The target is the TIR-like domain protein ThsB, from the Thoeris anti-phage system of an unclassified Rhodococcus. The binder, a nanobody, sits where a helical stretch of the target meets neighbouring loops. All structures and binding effects here come from a prediction model, and none was measured in a laboratory.

Target sequence: MTKTRVFVSFDYDYDLDLKNFLIGQSKNAGSPFEISDWSIKTASPGWKEEARRRIRASDVVAVICGTNTNTASGVAYELSLAQQEGINYFLLWGRSGQTCRKPSSAKTTDQIYRWTWDNLKALIGGSR

Starting nanobody: EVQLVESGGGLVQAGGSLRLSCVASGIDISSHVMAWYRQPPGNERDWVATIQDDLTAYADSVKGRFTVSRDNAKNTLYLQMNSLEPEDTATYYCWDSYNRIWGQGTLVTVSS

Folding the sequences together gives this model.
Amino acid sequence: MTKTRVFVSFDYDYDLDLKNFLIGQSKNAGSPFEISDWSIKTASPGWKEEARRRIRASDVVAVICGTNTNTASGVAYELSLAQQEGINYFLLWGRSGQTCRKPSSAKTTDQIYRWTWDNLKALIGGSR
Amino acid sequence: EVQLVESGGGLVQAGGSLRLSCVASGIDISSHVMAWYRQPPGNERDWVATIQDDLTAYADSVKGRFTVSRDNAKNTLYLQMNSLEPEDTATYYCWDSYNRIWGQGTLVTVSS
């Protein structure tokens, strides 16, 4: 069975640990998904063009919401690309004991889902 | 006053097992993203395993041999290490991502 290809959008300044955590989970036995790519540091030349190529190559965008994600302009841009390109996406509550924030480009109807294995599998599969 | 204290390291022969503990004080770590790292002699600190709630993730080099867990009642993070190899020799560190603090480390030496 072909694994779902996931692009991970995350706050490069604060949430690198969470991106690594999701990559590690993608490698667990029985994982239905693989991480195909992730956010580019916005200081890199041509990052917008490269972000577009990575998102277009993915089946779904996983947005990790941390405590500062509402100010992460790179995440906001990546999510807006998924919206424009019609690529499925979902938002994860990245830090279980803290208040996590949506990117500024999120729709008011976008929910942040609890980061559990059952939810992750369902979200990867398209359930909402 | 927040502190992480690792213990359980020591000398073990290849093929053996050890269980490391990381006791947290001054904070409740039950909802935190917690991790184990290791630093082999003369090398950089490498990621080993991470846990948040009941989710875990492992480095390829330890998958199937190491298990991260926690006991919320004791505010303690564990690393069970089985089928140890000489390449597992390192100082093992506990990491709390919420407070961005490290423990002091516990040395594991695996002899052939």

Numbering runs sequentially along each chain rather than following an antibody scheme. The starting design, our first running best, surrounds target F21 with its CDR2 loop, while its framework residues D60 and K63 hold target K27.

Binder A57, in CDR2, rests against target F21 and G24. Does A57->T make the binder stickier? No, it is predicted to be far less sticky. The model cannot place this variant reliably, perhaps because a branched side chain crowds the target helix.

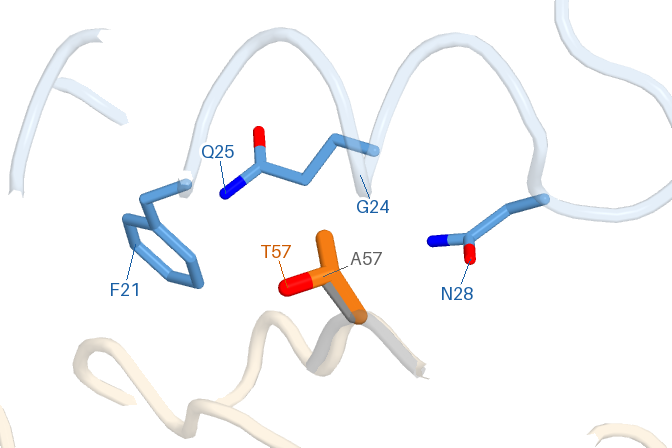
A57->T overlaid on the earlier pose near target F21 and G24, with the old side chain gray, the new one orange and target residues blue. Here and below, any dashes link polar atoms that lie close in one sampled model; the text follows the consensus of the predictions, so the two can differ.

May I ask whether A57->W, at the same contact with target F21 and G24, is bad news for binding? Yes, the prediction is very bad news. No dependable pose emerges. Glycine lets a partner approach closely, probably leaving no room for tryptophan.

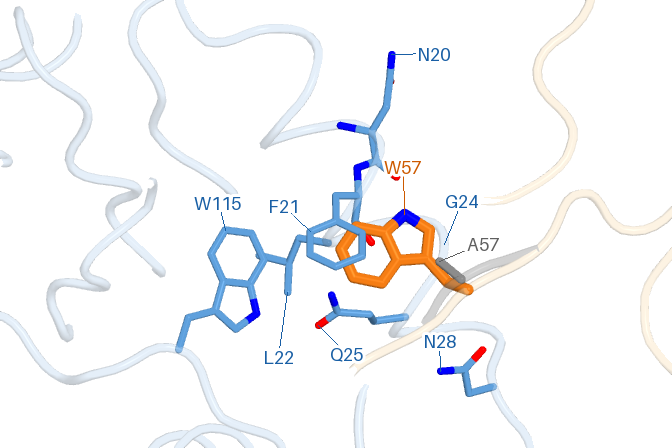
A57->W overlaid on the earlier pose near target F21, G24 and Q25.

In CDR2, binder D53 hydrogen-bonds to target S96, L55 lies against target F21, Q25, W115, T116 and W117, and T56 grazes target F21, Q25 and N28. What do you predict for target engagement with D53->Y, L55->V and T56->L? Probably much weaker engagement. The pose is uncertain. Valine may be too short, but any of the three could be responsible.

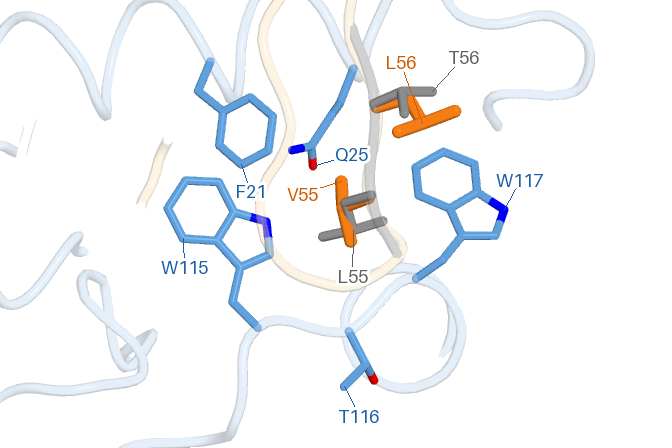
L55->V and T56->L overlaid on the earlier pose near target F21, Q25 and W115.

Binder L55 covers the target's F21 and W115 patch. In CDR3, Y98 touches target Q98 and R100 has no steady partner. Can I order L55->I, Y98->W and R100->N without worrying about binding? No, predicted binding drops sharply. Without a trustworthy pose, contacts cannot explain why.

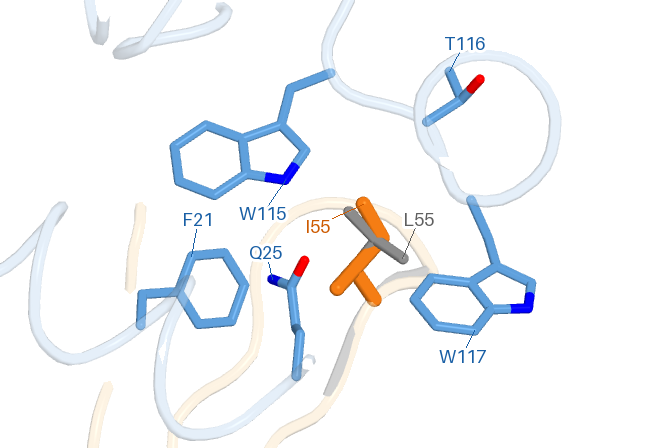
L55->I overlaid on the earlier pose near target F21, W115 and W117.

Binder S31, in CDR1, brushes target S96 and G97, and A57 meets target F21 and G24. Do S31->T and A57->S make the binder stickier? No, it is modelled as less sticky, and its placement is unreliable. Even serine may be too large or polar at 57, though S31->T could contribute.

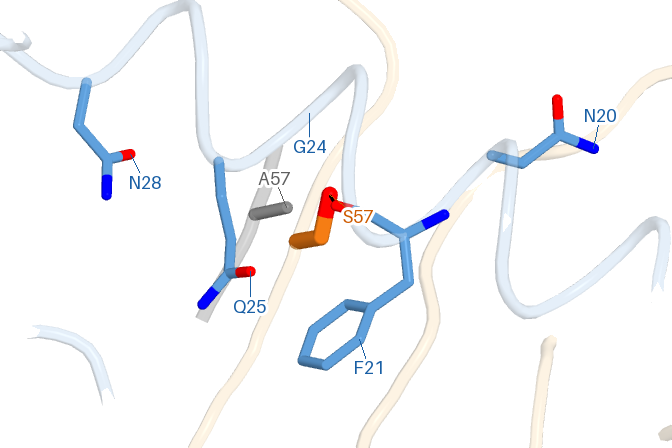
A57->S near target F21 and G24.

Binder Q52, in CDR2, touches target F21 and S96 and hydrogen-bonds to the backbone of target G94 and S96. V33 in CDR1 skims target D17, L18 and G94, and S97 in CDR3 skims target D17 and R95. Are V33->Y, Q52->Y and S97->E bad news? Yes, computed binding is far worse, with no settled pose. Two tyrosines may overfill the space, and glutamate may repel target D17.

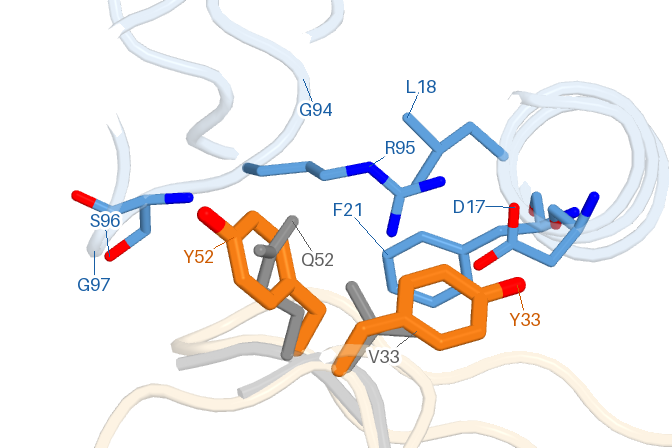
Q52->Y and V33->Y overlaid on the earlier pose near target L18, F21 and G94.

Binder A57 still faces target F21 and G24. What follows for engagement from A57->P? Much weaker engagement is expected. The model finds no convincing arrangement. Proline adds bulk and restricts the backbone, and this close contact may tolerate neither.

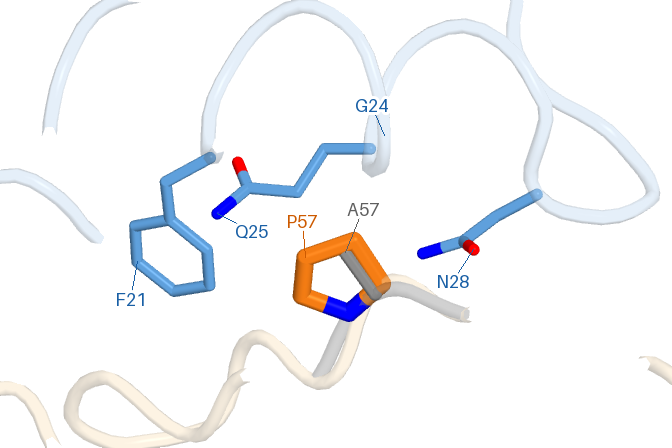
A57->P overlaid on the earlier pose near target F21 and G24.

Binder L55 lies by target F21 and W115, and Y98 by target Q98. Can I safely order L55->H and Y98->H? No, binding is predicted to fall steeply. The pose is unresolved. Polar histidine may suit the aromatic patch poorly, but the substitutions are not tested apart.

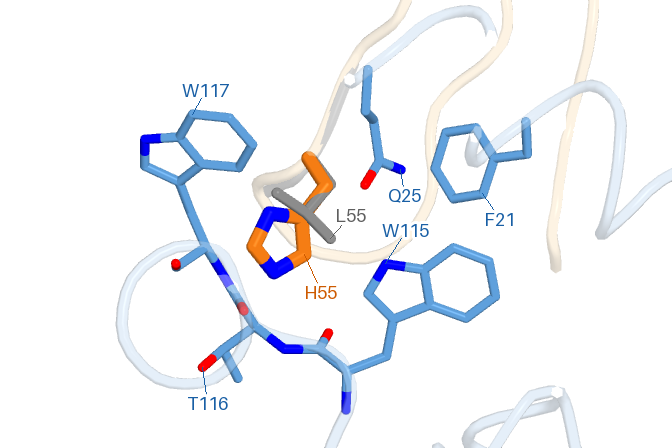
L55->H overlaid on the earlier pose near target F21, W115 and W117.

Binder D53 bonds to target S96, while L55 covers target F21 and W115. Do D53->H and L55->N make the binder stickier? No, far less sticky in the model, which cannot position it with confidence. The pair may sacrifice both a hydrogen bond and a hydrophobic contact.

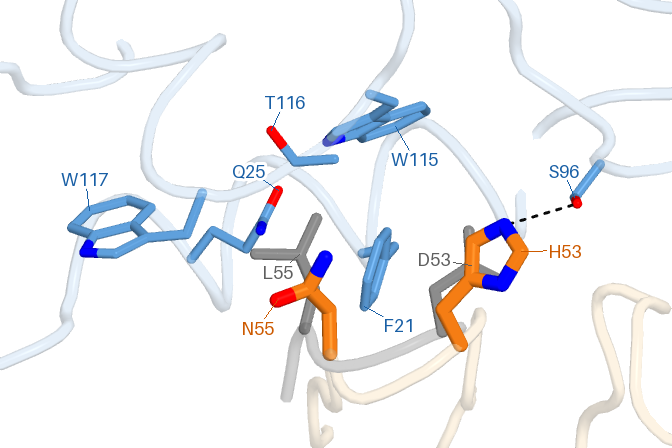
L55->N and D53->H near target F21, S96 and W115.

Binder Q52 links target F21 with the backbone of target G94 and S96. Is Q52->H bad news for binding? No, the prediction is very good news, and this variant becomes the running best. Histidine keeps the G94 bond and nestles against target L18, F21 and W115, which plausibly suit its flat ring. The pose also shifts: binder S31 gains target R95 and Q98, while L55 leaves target Q25 and A57 leaves target F21 and G24.

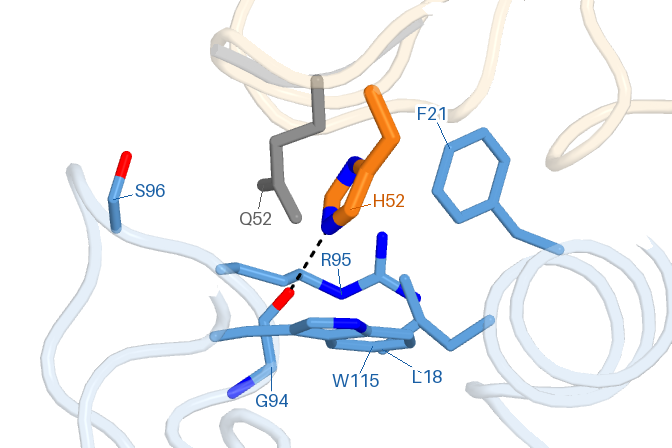
Q52->H near target L18, F21, G94 and W115.

Binder L55 now touches target F21, W115 and T116, and Y98 touches target D17 and R95. What do you expect from L55->M and Y98->N? Probably stronger engagement, and both are carried forward. M55 also reaches target W117. N98 lies against target R95 and Q98 and hydrogen-bonds to target Q98 and the S96 backbone. The pose shifts again, restoring binder A57's contacts and losing those S31 had gained. Methionine's flexibility, the new bonds or both may help.

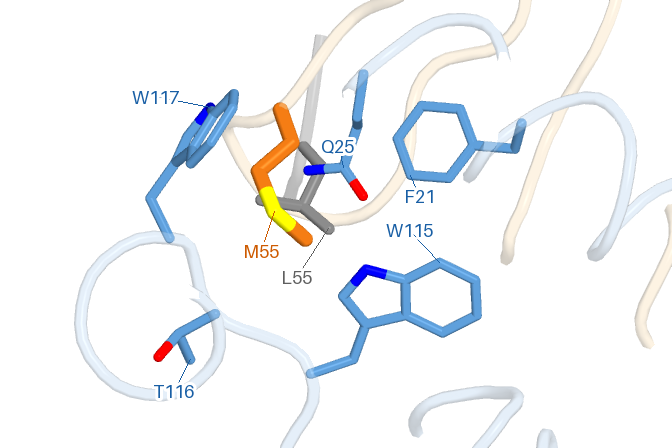
L55->M near target F21, W115, T116 and W117.

Binder A57 meets target F21 and G24, S97 now hydrogen-bonds to target D17 and R95, and N98 bonds to target S96 and Q98. Can I order A57->L, S97->R and N98->G without losing binding? No, a large drop is predicted, with no reliable pose. Leucine may crowd the helix while the other substitutions disrupt CDR3's bonds.

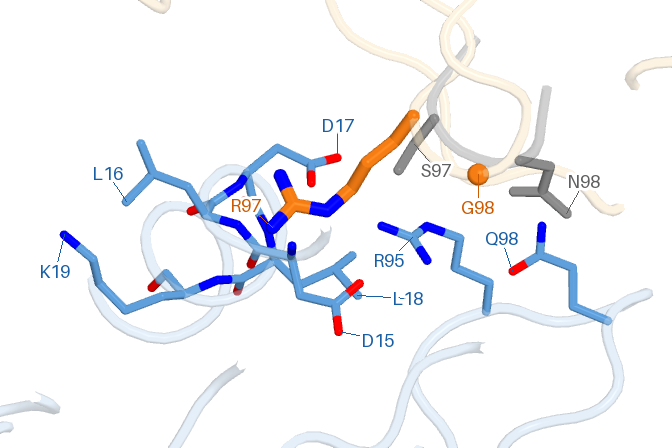
S97->R and N98->G overlaid on the earlier pose near target D17, R95 and Q98.

Binder S31 grazes target S96 and G97, D53 bonds to target S96, and S97 bonds to target D17 and R95. Do S31->N, D53->R and S97->R make the binder stickier? No, it is computed to be far less sticky. Its position is uncertain, and the arginines may be too bulky or be repelled by target R95.

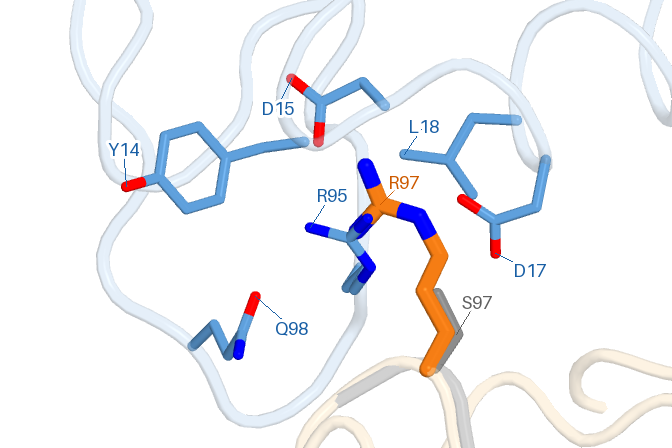
S97->R overlaid on the earlier pose near target D17 and R95.

Binder R100 touches target Y14 and bonds to its backbone, close to the like charge of target R95. Is R100->Y bad news? No, it is predicted to be neither good nor bad, so R100 stays. Tyrosine keeps the Y14 contacts and adds packing and a hydrogen bond with target R95. These attractive contacts do not explain why nothing is gained.

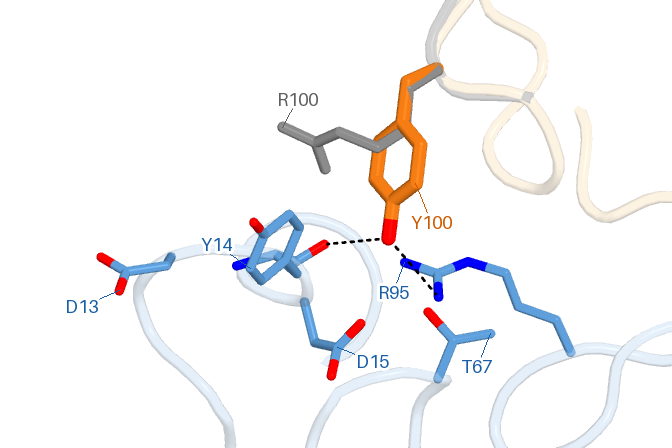
R100->Y near target Y14 and R95.

Binder S31 brushes target S96 and G97, T50 in CDR2 touches target F21, and H52 touches target F21 and W115. What do you predict for S31->D, T50->L and H52->Q? Probably stronger engagement, and this variant takes over as the running best. D31 settles against target G97, L50 spans target N20 and F21, and Q52 bonds to target G94 and S96. Binder N98 gains a bond to target R95, while M55 loses target W117. No single substitution can take the credit, but histidine at 52 is evidently dispensable in this setting.

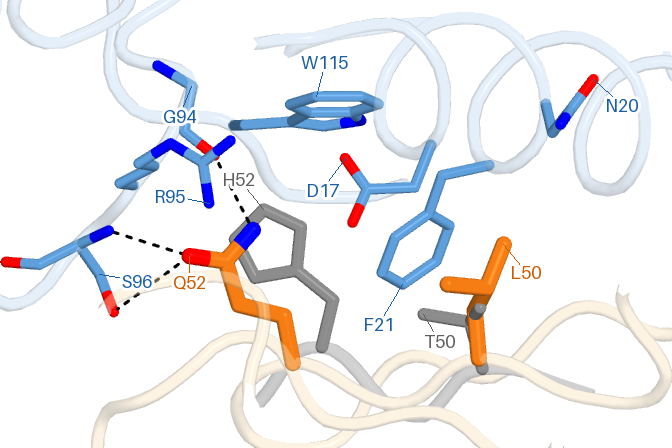
H52->Q and T50->L near target N20, F21, G94 and S96.

Binder L50 lies across target N20 and F21. Can I order L50->N without concern? No, modelled binding drops sharply. Asparagine keeps target F21 and bonds to the target D17 backbone, but the N20 contact goes, as does binder W95's bond to D17. Since the sizes are similar, leucine's hydrophobicity probably matters.

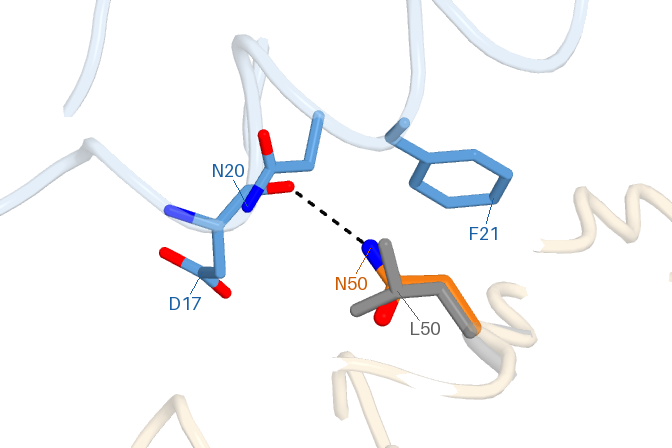
L50->N near target D17, N20 and F21.

Binder L50 covers target N20 and F21, while its CDR2 neighbours I51 and T56 skim target F21, and T56 also Q25. Do L50->G, I51->W and T56->I make the binder stickier? No, far less sticky is the prediction. All three only graze target F21. Binder W47 gains contact with F21, but Q52 loses bonds to target G94 and S96. Removing leucine probably leaves a gap that the other substitutions do not fill.

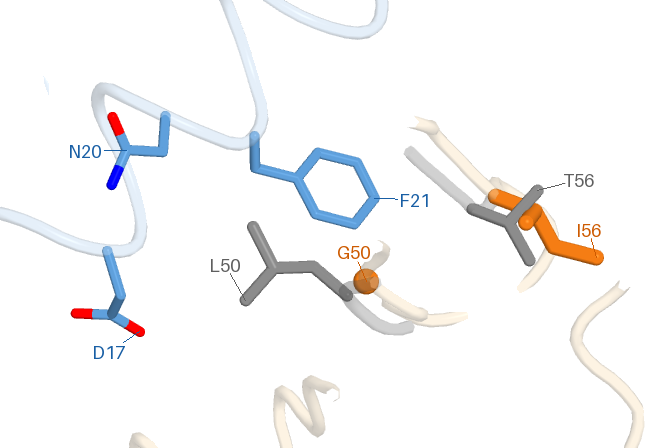
L50->G and T56->I near target N20 and F21.

Binder V33 touches target L18, L50 touches target N20 and F21, and M55 touches target F21, W115 and T116. Are V33->T, L50->T and M55->L bad news? Yes, predicted binding is far worse. T33 loosens from target L18, T50 loses target N20, and binder Q52 loses its bonds to target S96. L55 trades target T116 for Q25 and W117. Thinner hydrophobic packing at 33 and 50 may be responsible, though neither substitution is isolated.

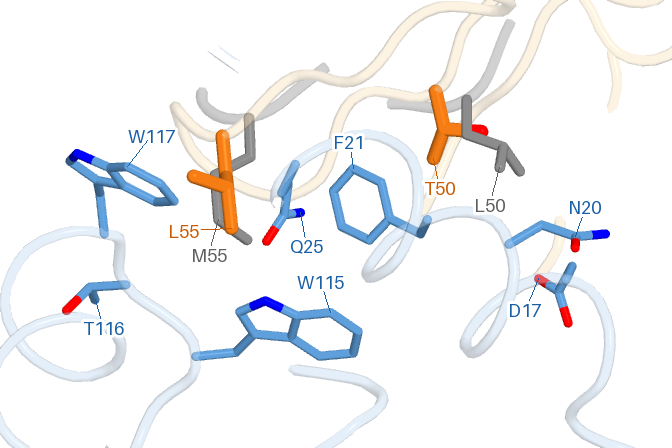
M55->L and L50->T near target N20, F21 and W115.

Binder L50 rests on target N20 and F21. In CDR3, W95 bonds to target D17, and S97 to target D17 and R95. What do you expect from L50->F, W95->D and S97->L? Probably much weaker engagement, with no credible pose. Aspartate may repel target D17, and leucine lacks serine's hydroxyl, so phenylalanine cannot be judged alone.

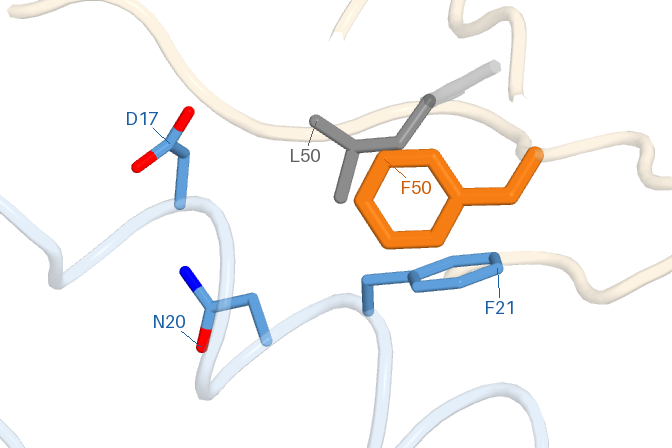
L50->F overlaid on the earlier pose near target D17, N20 and F21.

The best design overall carries S31->D, T50->L, L55->M and Y98->N, with glutamine back at 52. It is predicted to bind far better than the start, and its interface is modelled with confidence.

Final nanobody: EVQLVESGGGLVQAGGSLRLSCVASGIDISDHVMAWYRQPPGNERDWVALIQDDMTAYADSVKGRFTVSRDNAKNTLYLQMNSLEPEDTATYYCWDSNNRIWGQGTLVTVSS

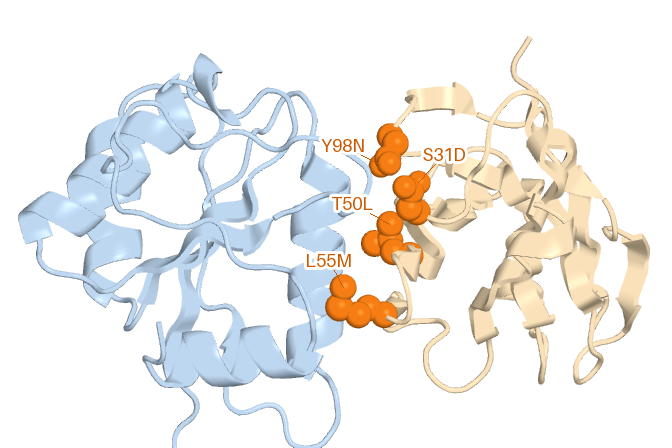
The final complex, with the target pale blue, the binder pale orange and side chains that differ from the start as orange spheres.

The predictions favor a binder that surrounds target F21 with well-fitted hydrophobic side chains: leucine at 50, methionine at 55 beside target W115, and a small alanine at 57 against target G24. Binder V33 and W47 extend this packing to target L18 and N20.

Around that core, the predictions favor polar partners. Binder Q52 and D53 engage the target's G94 to S96 loop, W95 and S97 bond to target D17, and S97 and N98 bond to target R95. Binder D60 and K63 hold target K27. Histidine can also serve at 52, and position 100 accepts arginine or tyrosine.

The clearest things to avoid are a larger residue at 57 and asparagine at 50. Polar residues at 55, replacements for D53, and bulky or charged residues at 97 also fare poorly in the model, but only in combinations, so those warnings are less certain.